# Shaping a nanobody interface against a PqqD family protein

The starting design is a 122-residue nanobody that lies against a PqqD family protein from an unclassified Domibacillus. All structures and outcomes here are model predictions, and none has been checked by experiment.

Target sequence: MTTYVRKSEADAVELDGEWIILNMEQYTVTTINEVGGFCWELLRDKQTPESIAQAVMKEYDTQGRAVEADIEEFLAHLSRCELVDYERE

Starting nanobody: QVQLVESGGGLVQAGASLRLSCAASGSLLDDDIYTMGWYRQAPGKQRELVAAIRSGDGSTNYADSVKGRFTISRDRAKNMVYLQMNSLKPEDTAVYYCNFLYTELFLRTQSWGQGTQVTVSS

Predicted structure:
């Protein structure tokens, strides 16, 4: 089981439910859409892919989509961007 | 993250060739699914796509204005992307930027190099 939490130092701006995160040293821009932004807000606290997926399914109509796999991909990318910390058990 | 450094620009005569190089490094290259490419921007114009190559299957895409003259390629072992530019024309004059793009369901990450100047004189 892996838990994730967002790093507090990111230069991020929220606009209409989306997030824009800048890395000025690498000229990298990450844009997170509305559903991703919901997940990003949950990451103020430690989360698992399962806990995020359950929250997404409760908040949005996912139409039977396998949300946990999508969340795992999202979190893996955020980790590669150094936007989250993680801990394995 | 990803860092991109372009090289190979310069001043050449119409009809000449140049090869641009983009050295890439960083943790985002660990993913097998992303696109790298070249964009260019002439003074007073918008930045436009020139050529792109997908990391996974290596498929390529070219702007109509450069098809048959430009070739994008990569060296996966060295994390290099190249743009071979043949039969250069004055309208190819621009700053050329290396680009990285990753897109998935919730996010899009994009990065740019600092650019390298290509000037083609008639």
């Amino acid at each position: 089981m892996t838990t994730y939490v967002r790093k507090s130092e990111a230069d991020a701006v929220e606009l209409d439910g989306e997030w824009i995160i800048l890395n000025m040293e690498q000229y990298t821009v990450t844009t997170i859409n509305e559903v991703g932004g919901f997940c990003w807000e949950l990451l103020r606290d430690k989360q698992t892919p399962e806990s995020i997926a359950q929250a997404v399914m409760k908040e949005y109509d996912t139409q039977g989509r396998a949300v946990e796999a999508d969340i795992e991909e999202f979190l893996a990318h955020l980790s590669r961007c150094e936007l989250v910390d993680y801990e394995r058990e | 993250q990803v860092q991109l450094v372009e090289s190979g620009g310069g001043l050449v005569q119409a009809g000449a060739s140049l090869r641009l190089s983009c050295a890439a490094s960083g943790s985002l290259l660990d993913d097998d699914i992303y696109t790298m490419g070249w964009y260019r921007q002439a003074p007073g114009k918008q930045r436009e796509l020139v050529a792109a190559i997908r990391s996974g299957d290596g498929s390529t895409n070219y702007a109509d204005s450069v098809k048959g003259r430009f070739t994008i390629s990569r060296d996966r072992a060295k994390n290099m992307v190249y743009l071979q530019m043949n039969s250069l024309k004055p309208e190819d004059t621009a700053v050329y930027y290396c680009n990285f793009l990753y897109t998935e369901l919730f996010l899009r990450t994009q990065s740019w190099g600092q650019g390298t100047q290509v000037t083609v004189s008639s």

Residues are numbered sequentially along each chain, without an antibody numbering scheme. The binder's CDR3 and the framework just after it run alongside the target's Tyr27–Ile32 strand, pairing backbone to backbone. Binder Phe106 and Leu107 rest against the neighboring helices, while CDR1 and the N-terminus reach target Arg80 and Cys81. Each round mutates the working design, meaning the best one so far, and is judged against it.

## Round 1

Arg108→His in CDR3 gets a predicted call of far worse. The arginine's only contact is a backbone hydrogen bond with target Thr31, yet with histidine the model cannot place the binder reliably. Histidine can make the same bond, so the contacts leave this loss unexplained. Arg108 stays.

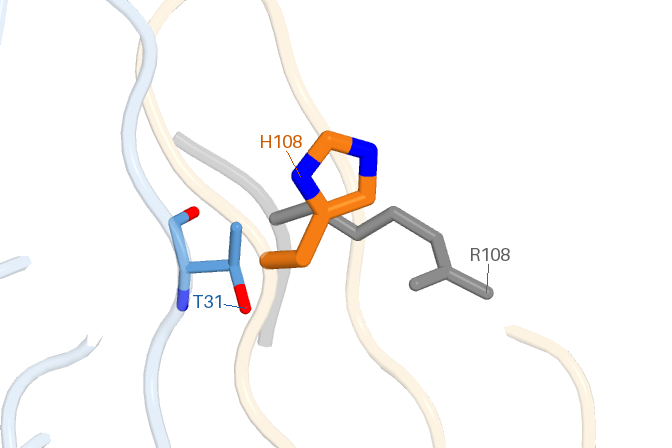
Arg108→His beside target Thr31, with the old side chain in gray, the new one in orange and the target's residues in blue. In every panel, a dashed line is a polar contact in that particular model; the text follows the consensus of the predictions, so the two can differ.

## Round 2

With Leu107→Lys, predicted association is strongly disfavored relative to the working design. Binder Leu107 sits among target Ile32, Phe74, His77 and Leu78, where strand meets helix. The lysine variant has no dependable pose, probably because burying a charge in this largely nonpolar pocket is costly. Leucine is kept.

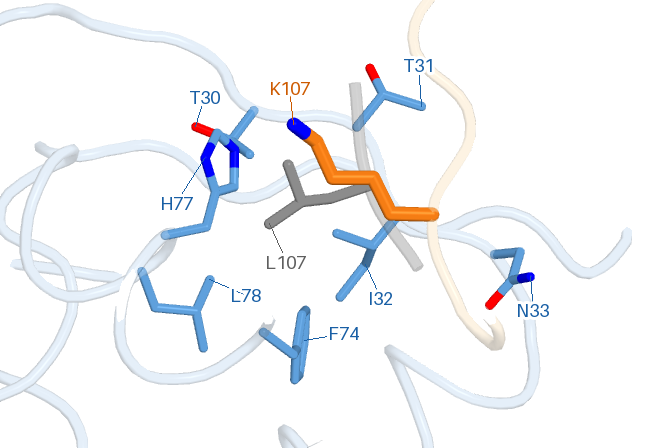
Leu107→Lys among target residues including Ile32, Phe74, His77 and Leu78.

## Round 3

Per the model, binding after Leu105→Phe, Leu107→Phe and Thr109→Val moves sharply downward. These CDR3 residues originally touch target Asp70, fill the pocket beside Phe74, and hydrogen-bond to Thr30 and His77, respectively. No convincing complex remains. Crowding by the rings or loss of the threonine hydroxyl could be responsible, and all three mutations are dropped.

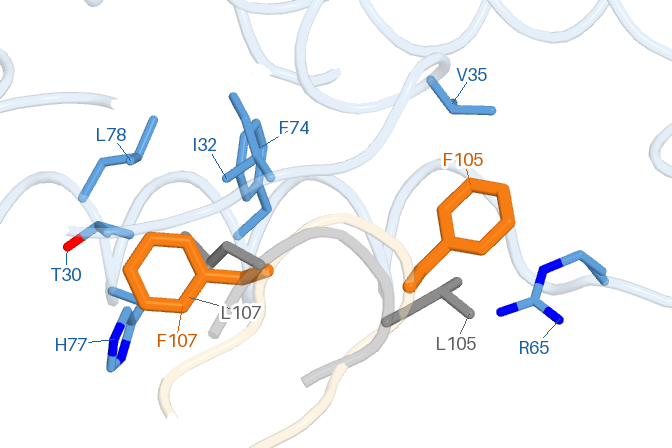
Leu105→Phe and Leu107→Phe near target Ile32, Val35, Arg65 and Phe74.

## Round 4

According to the structural model, Thr109→Tyr greatly decreases binding. The binder's small threonine bridges the target's strand and helix through hydrogen bonds to Thr30 and His77, and the variant's placement is uncertain. Tyrosine also has a hydroxyl, but carries it on a long ring that probably cannot fit here. Thr109 remains.

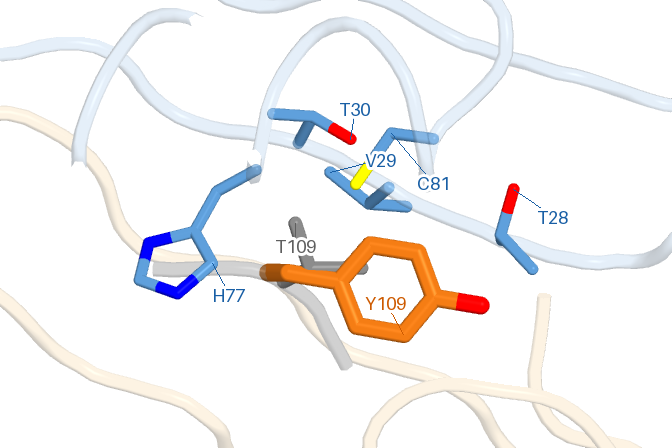
Thr109→Tyr near target Thr28, Thr30, His77 and Cys81.

## Round 5

Asp31→Ser, Leu105→Trp and Arg108→Pro together are predicted to be far worse, and are discarded. The model finds no trustworthy arrangement. Serine gives up CDR1's salt bridge to target Arg80, tryptophan adds bulk beside target Asp70, and proline lacks the backbone NH used in strand pairing at target Thr31. Any of these might contribute.

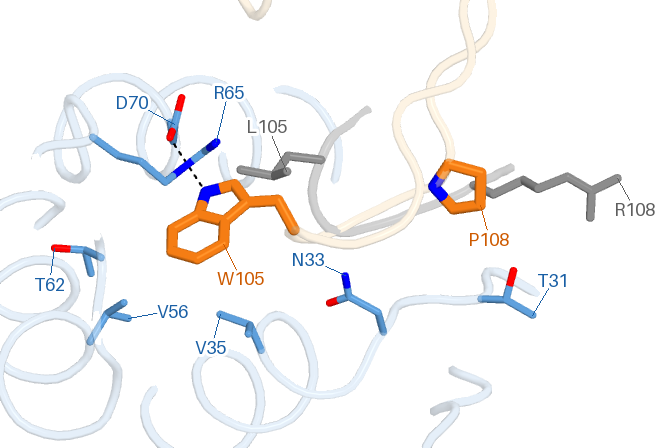
Leu105→Trp and Arg108→Pro near target Thr31, Asn33, Val35 and Asp70.

## Round 6

For the binder carrying Leu105→Asn, predicted association is favored over the working design. Position 105 keeps its backbone hydrogen bond to target Asn33, and where leucine merely leans on target Asp70, asparagine hydrogen-bonds to it. An amide plausibly suits that carboxylate better than a hydrocarbon does. Binder Glu104 also loses its close approach to the like-charged target Glu73, though binder Gln3 stops touching target Gln26. Asn105 is carried forward.

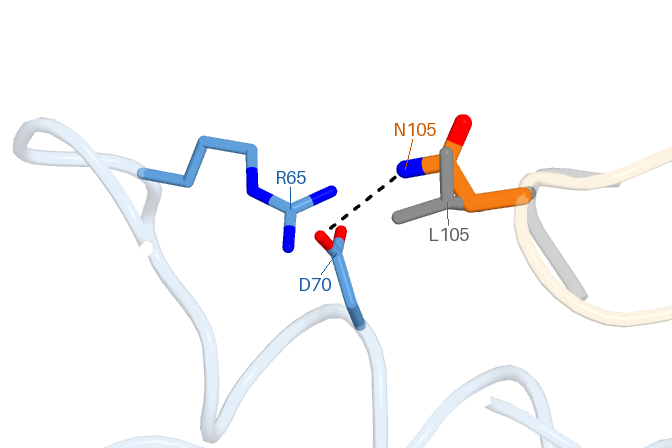
Leu105→Asn beside target Arg65 and Asp70.

## Round 7

Modelled binding after Ser27→Tyr in CDR1 falls steeply. Both side chains touch target Arg80, and the hydrogen bond to its backbone persists. Nearby, binder Leu28 gains contact with target His77, but binder Asp31 loses a hydrogen bond to that histidine and binder Gln1 lets go of target Cys81. The larger ring may unsettle its neighbors, so serine stays.

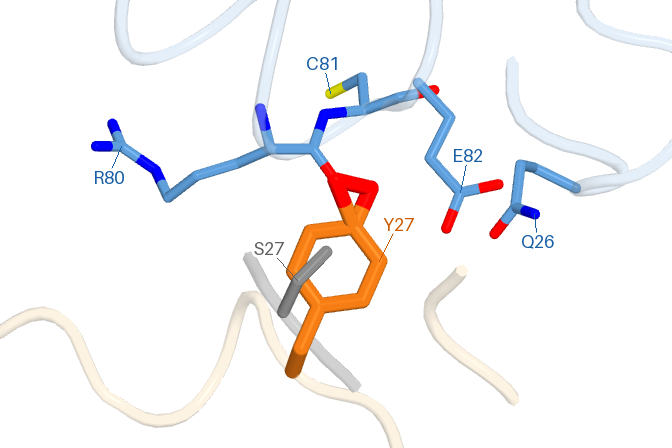
Ser27→Tyr near target Gln26, Arg80, Cys81 and Glu82.

## Round 8

According to the model, Asp31→Ile leaves binding essentially unaffected. The binder's aspartate forms a salt bridge with target Arg80 and a hydrogen bond to His77, whereas isoleucine only rests against Arg80. Those polar bonds may be worth little once competition from water is considered. The working design keeps Asp31.

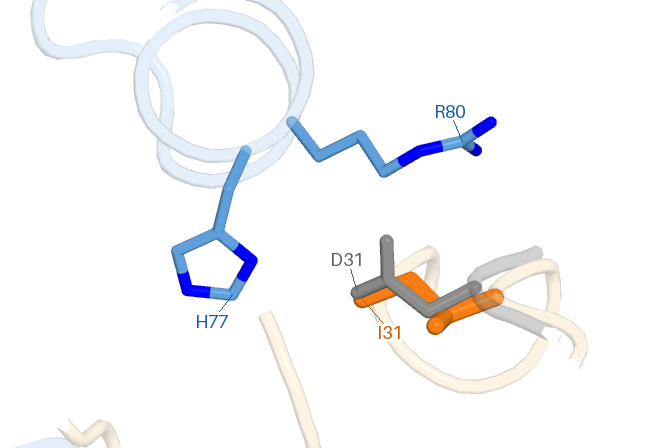
Asp31→Ile beside target His77 and Arg80.

## Round 9

For Leu28→Phe, Asp31→Asn and Phe106→Glu, the predicted call is far worse, with no settled pose. The CDR1 mutations alter residues that touch target Arg80. Binder Phe106 normally covers target Val35, Gly36, Asp70, Ile71 and Phe74, so glutamate would bring negative charge to a mostly nonpolar patch edged by an acid. That is a likely cause, though it is not isolated here. None is kept.

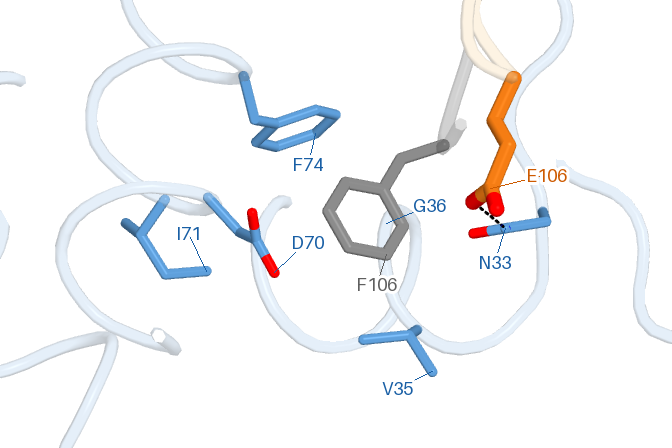
Phe106→Glu among target Val35, Gly36, Asp70, Ile71 and Phe74.

## Round 10

With Leu28→Gln, Asp31→Glu and Leu107→Ile, predicted association is disfavored, and the working design stands. Binder Gln28 adds target His77 to its contacts with Arg80 and Cys81, Glu31 preserves the aspartate's bonds, and Ile107 touches the same pocket residues as leucine. Isoleucine's different branching might fit less well, but the contacts identify no culprit.

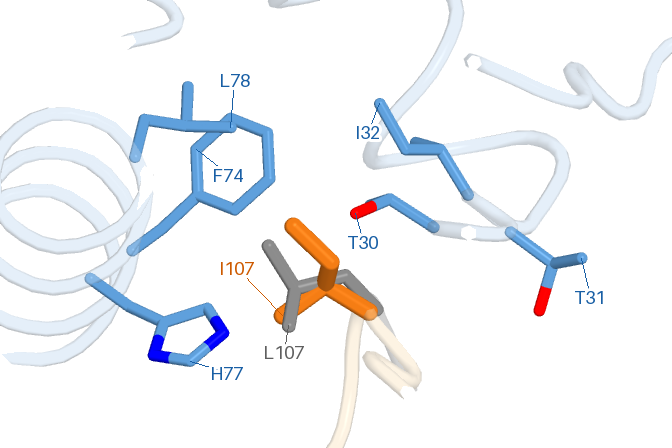
Leu107→Ile among target Thr30, Ile32, Phe74, His77 and Leu78.

## Round 11

Per the model, binding after Leu107→His drops sharply. Leucine's packing against target Thr30, Ile32, Phe74, His77 and Leu78 gives way to an ill-defined complex. Together with the lysine result, this suggests that the pocket resists polar side chains, even ones that can be neutral. Leu107 is retained.

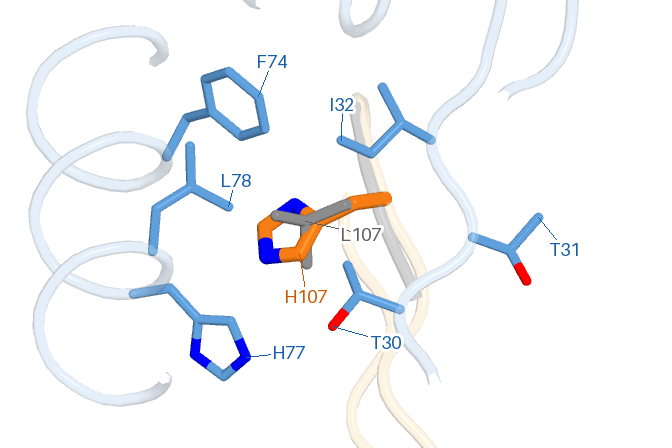
Leu107→His among target Thr30, Ile32, Phe74, His77 and Leu78.

## Round 12

In the structural model, Phe106→Tyr leaves binding about where it was. The ring covers the same patch, and the backbone still bonds to target Asn33. The added hydroxyl finds no hydrogen-bond partner on the target, while binder Glu104 moves close to target Glu73 again. Either ring seems acceptable, and the working design keeps phenylalanine.

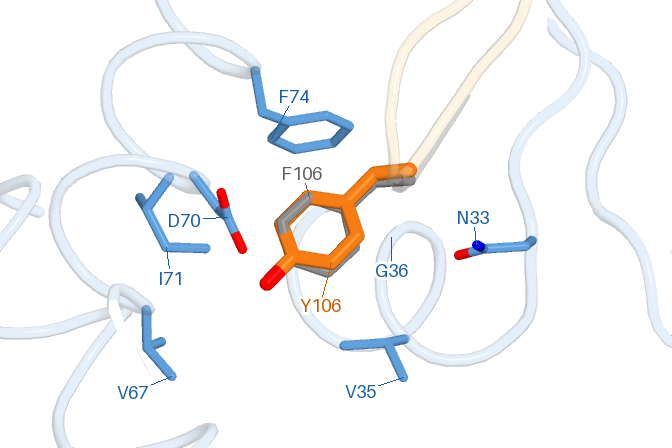
Phe106→Tyr among target Asn33, Val35, Gly36, Asp70, Ile71 and Phe74.

## Round 13

Phe106→Tyr, Arg108→Gln and Ser111→Tyr together earn a predicted call of better. Positions 106 and 108 keep their contacts. Binder Tyr111 lies against target Thr28, giving up serine's hydrogen bonds to that residue and to the backbone of target Gln26 and Tyr27. Binder Thr109 now also touches Thr28, and binder Gln1 trades target Arg80 and Cys81 for a hydrogen bond to Gln26.

Since Phe106→Tyr alone makes little difference, the gain probably involves the other mutations, whose effects cannot be separated. All three enter the working design.

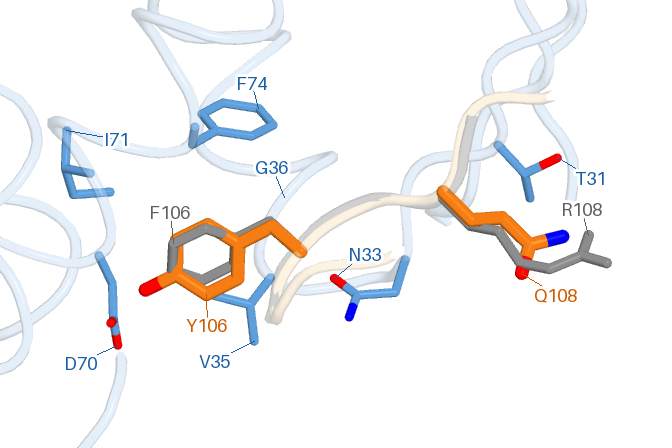
Phe106→Tyr and Arg108→Gln near target Thr31, Asn33, Val35 and Phe74.

## Round 14

For the binder carrying Tyr102→Leu, modelled association is less favorable than for the working design. Leucine still touches target His77 but cannot replace tyrosine's hydrogen bond to target Glu73. Binder Glu104 and Thr109 gain contacts with target His77 and Cys81, respectively, apparently without compensating. The hydroxyl seems useful on this helix face, and Tyr102 stays.

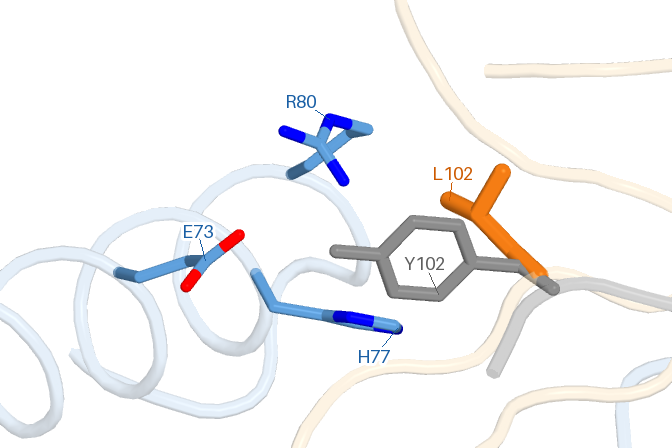
Tyr102→Leu near target Glu73, His77 and Arg80.

## Round 15

Predicted binding after Tyr106→Glu, Leu107→Lys and Tyr111→Ser moves far downward, and no clear pose emerges. Charges replace both CDR3 residues that pack around target Phe74, and the ring on target Thr28 is removed. Lysine at 107 is already very damaging alone in round 2, so it may be enough to explain this. The set is rejected.

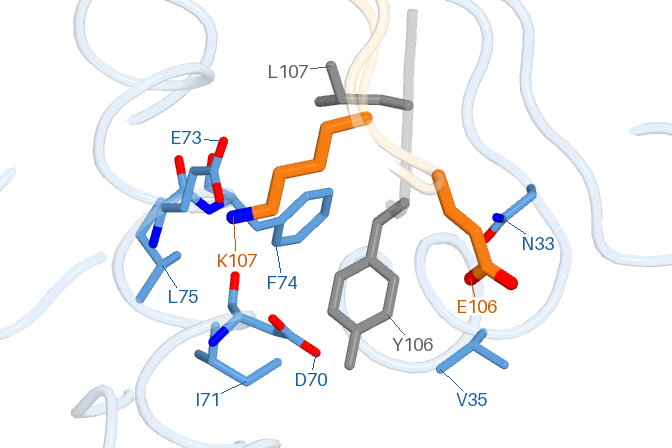
Tyr106→Glu and Leu107→Lys, laid onto the earlier design's pose, near target Val35, Asp70, Ile71 and Phe74.

## Round 16

According to the structural model, Asp31→Ile now increases binding. In this working design, binder Asp31 has no stable contact with the target, while isoleucine packs against target Arg80. Binder Gln1 shifts from target Gln26 to a backbone bond with Glu25, and binder Val2 meets target Tyr27.

In round 8 the same mutation costs a salt bridge and a hydrogen bond. Here there are none to sacrifice, which may explain the different outcome. Ile31 is carried forward.

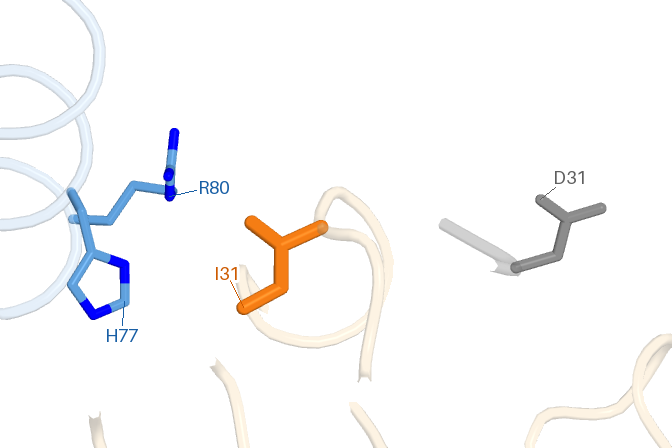
Asp31→Ile beside target His77 and Arg80, with the old binder laid onto the new pose.

## Round 17

Tyr102→Arg, Glu104→Gln and Tyr111→Arg are together predicted to be far worse. Neutralizing binder Glu104 could relieve repulsion from target Glu73, but the arginines replace rings that rest on target His77 and Thr28. The model cannot settle on a complex, so the individual effects remain unknown. The working design is unchanged.

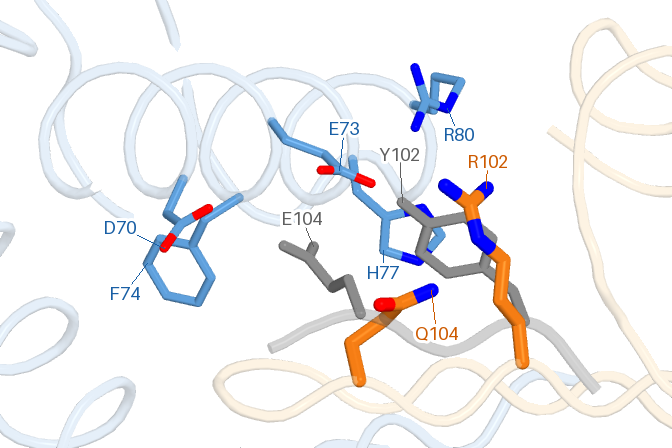
Tyr102→Arg and Glu104→Gln, laid onto the earlier design's pose, near target Glu73, Phe74, His77 and Arg80.

## Round 18

With Gln108→Asn, predicted association is strongly disfavored. The backbone bond to target Thr31 survives, yet binder Gln1, Val2 and Ile31 lose their contacts with target Glu25, Tyr27 and Arg80. The local contacts do not explain this. Asparagine and histidine both carry polar groups closer to the backbone than glutamine and arginine do, and may support this strand less well. Gln108 remains.

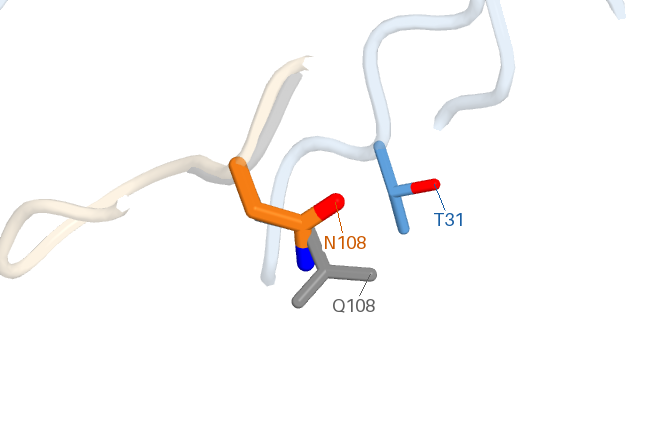
Gln108→Asn beside target Thr31.

## Round 19

Per the model, binding after Tyr106→Asn declines sharply, leaving no credible pose. A small polar amide probably cannot cover target Val35, Gly36, Ile71 and Phe74 as either aromatic ring does. Tyr106 is kept.

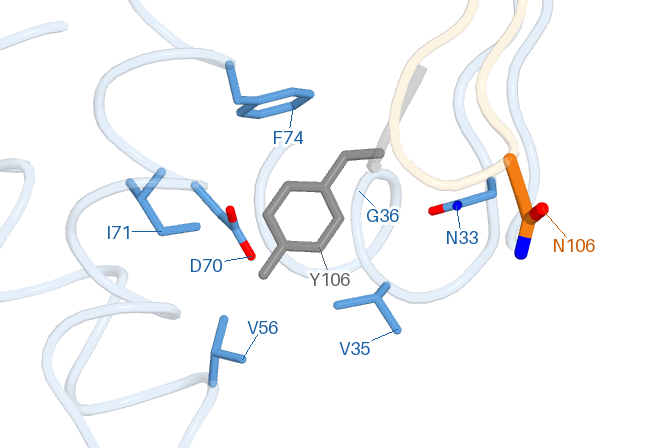
Tyr106→Asn, laid onto the earlier design's pose, near target Val35, Gly36, Asp70, Ile71 and Phe74.

## The final design and what the target wants

The best design is the one from round 16, carrying Asp31→Ile, Leu105→Asn, Phe106→Tyr, Arg108→Gln and Ser111→Tyr. It is predicted to be far better than the start, and its interface is modelled with confidence.

Final nanobody: QVQLVESGGGLVQAGASLRLSCAASGSLLDIDIYTMGWYRQAPGKQRELVAAIRSGDGSTNYADSVKGRFTISRDRAKNMVYLQMNSLKPEDTAVYYCNFLYTENYLQTQYWGQGTQVTVSS

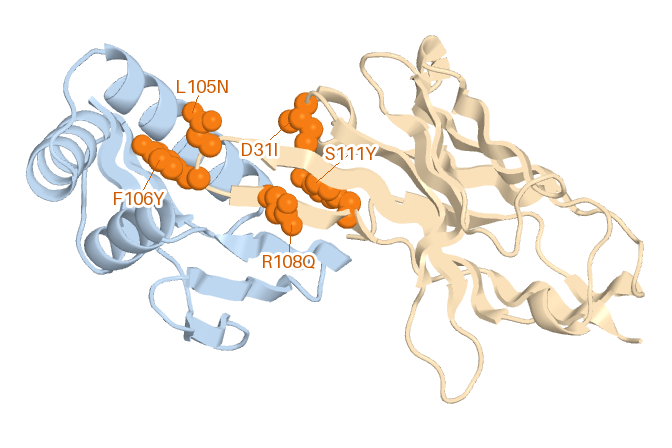
The final complex, with the target in pale blue, the binder in pale orange and side chains that differ from the start as orange spheres.

The predictions favor a binder that pairs with the target's exposed strand, using the backbone of binder positions 108, 110 and 112 against target Thr31, Val29 and Tyr27. Beside this pairing, they favor an aromatic ring at binder position 106, over target Val35, Gly36, Ile71 and Phe74, and leucine at 107, in the pocket lined by target Ile32, Phe74 and Leu78.

Around that core, the model prefers well-placed polar groups: binder Asn105 for target Asp70, Tyr102 for Glu73, and the compact Thr109 for Thr30 and His77. Long, flexible glutamine or arginine suits position 108. Isoleucine at binder position 31 helps when aspartate has no salt bridge to offer, while Tyr111 is supported only as part of a combination.

The predictions argue against charged or small polar side chains at binder position 106, lysine or histidine at 107, histidine or asparagine at 108, and a bulky tyrosine at 27 or 109.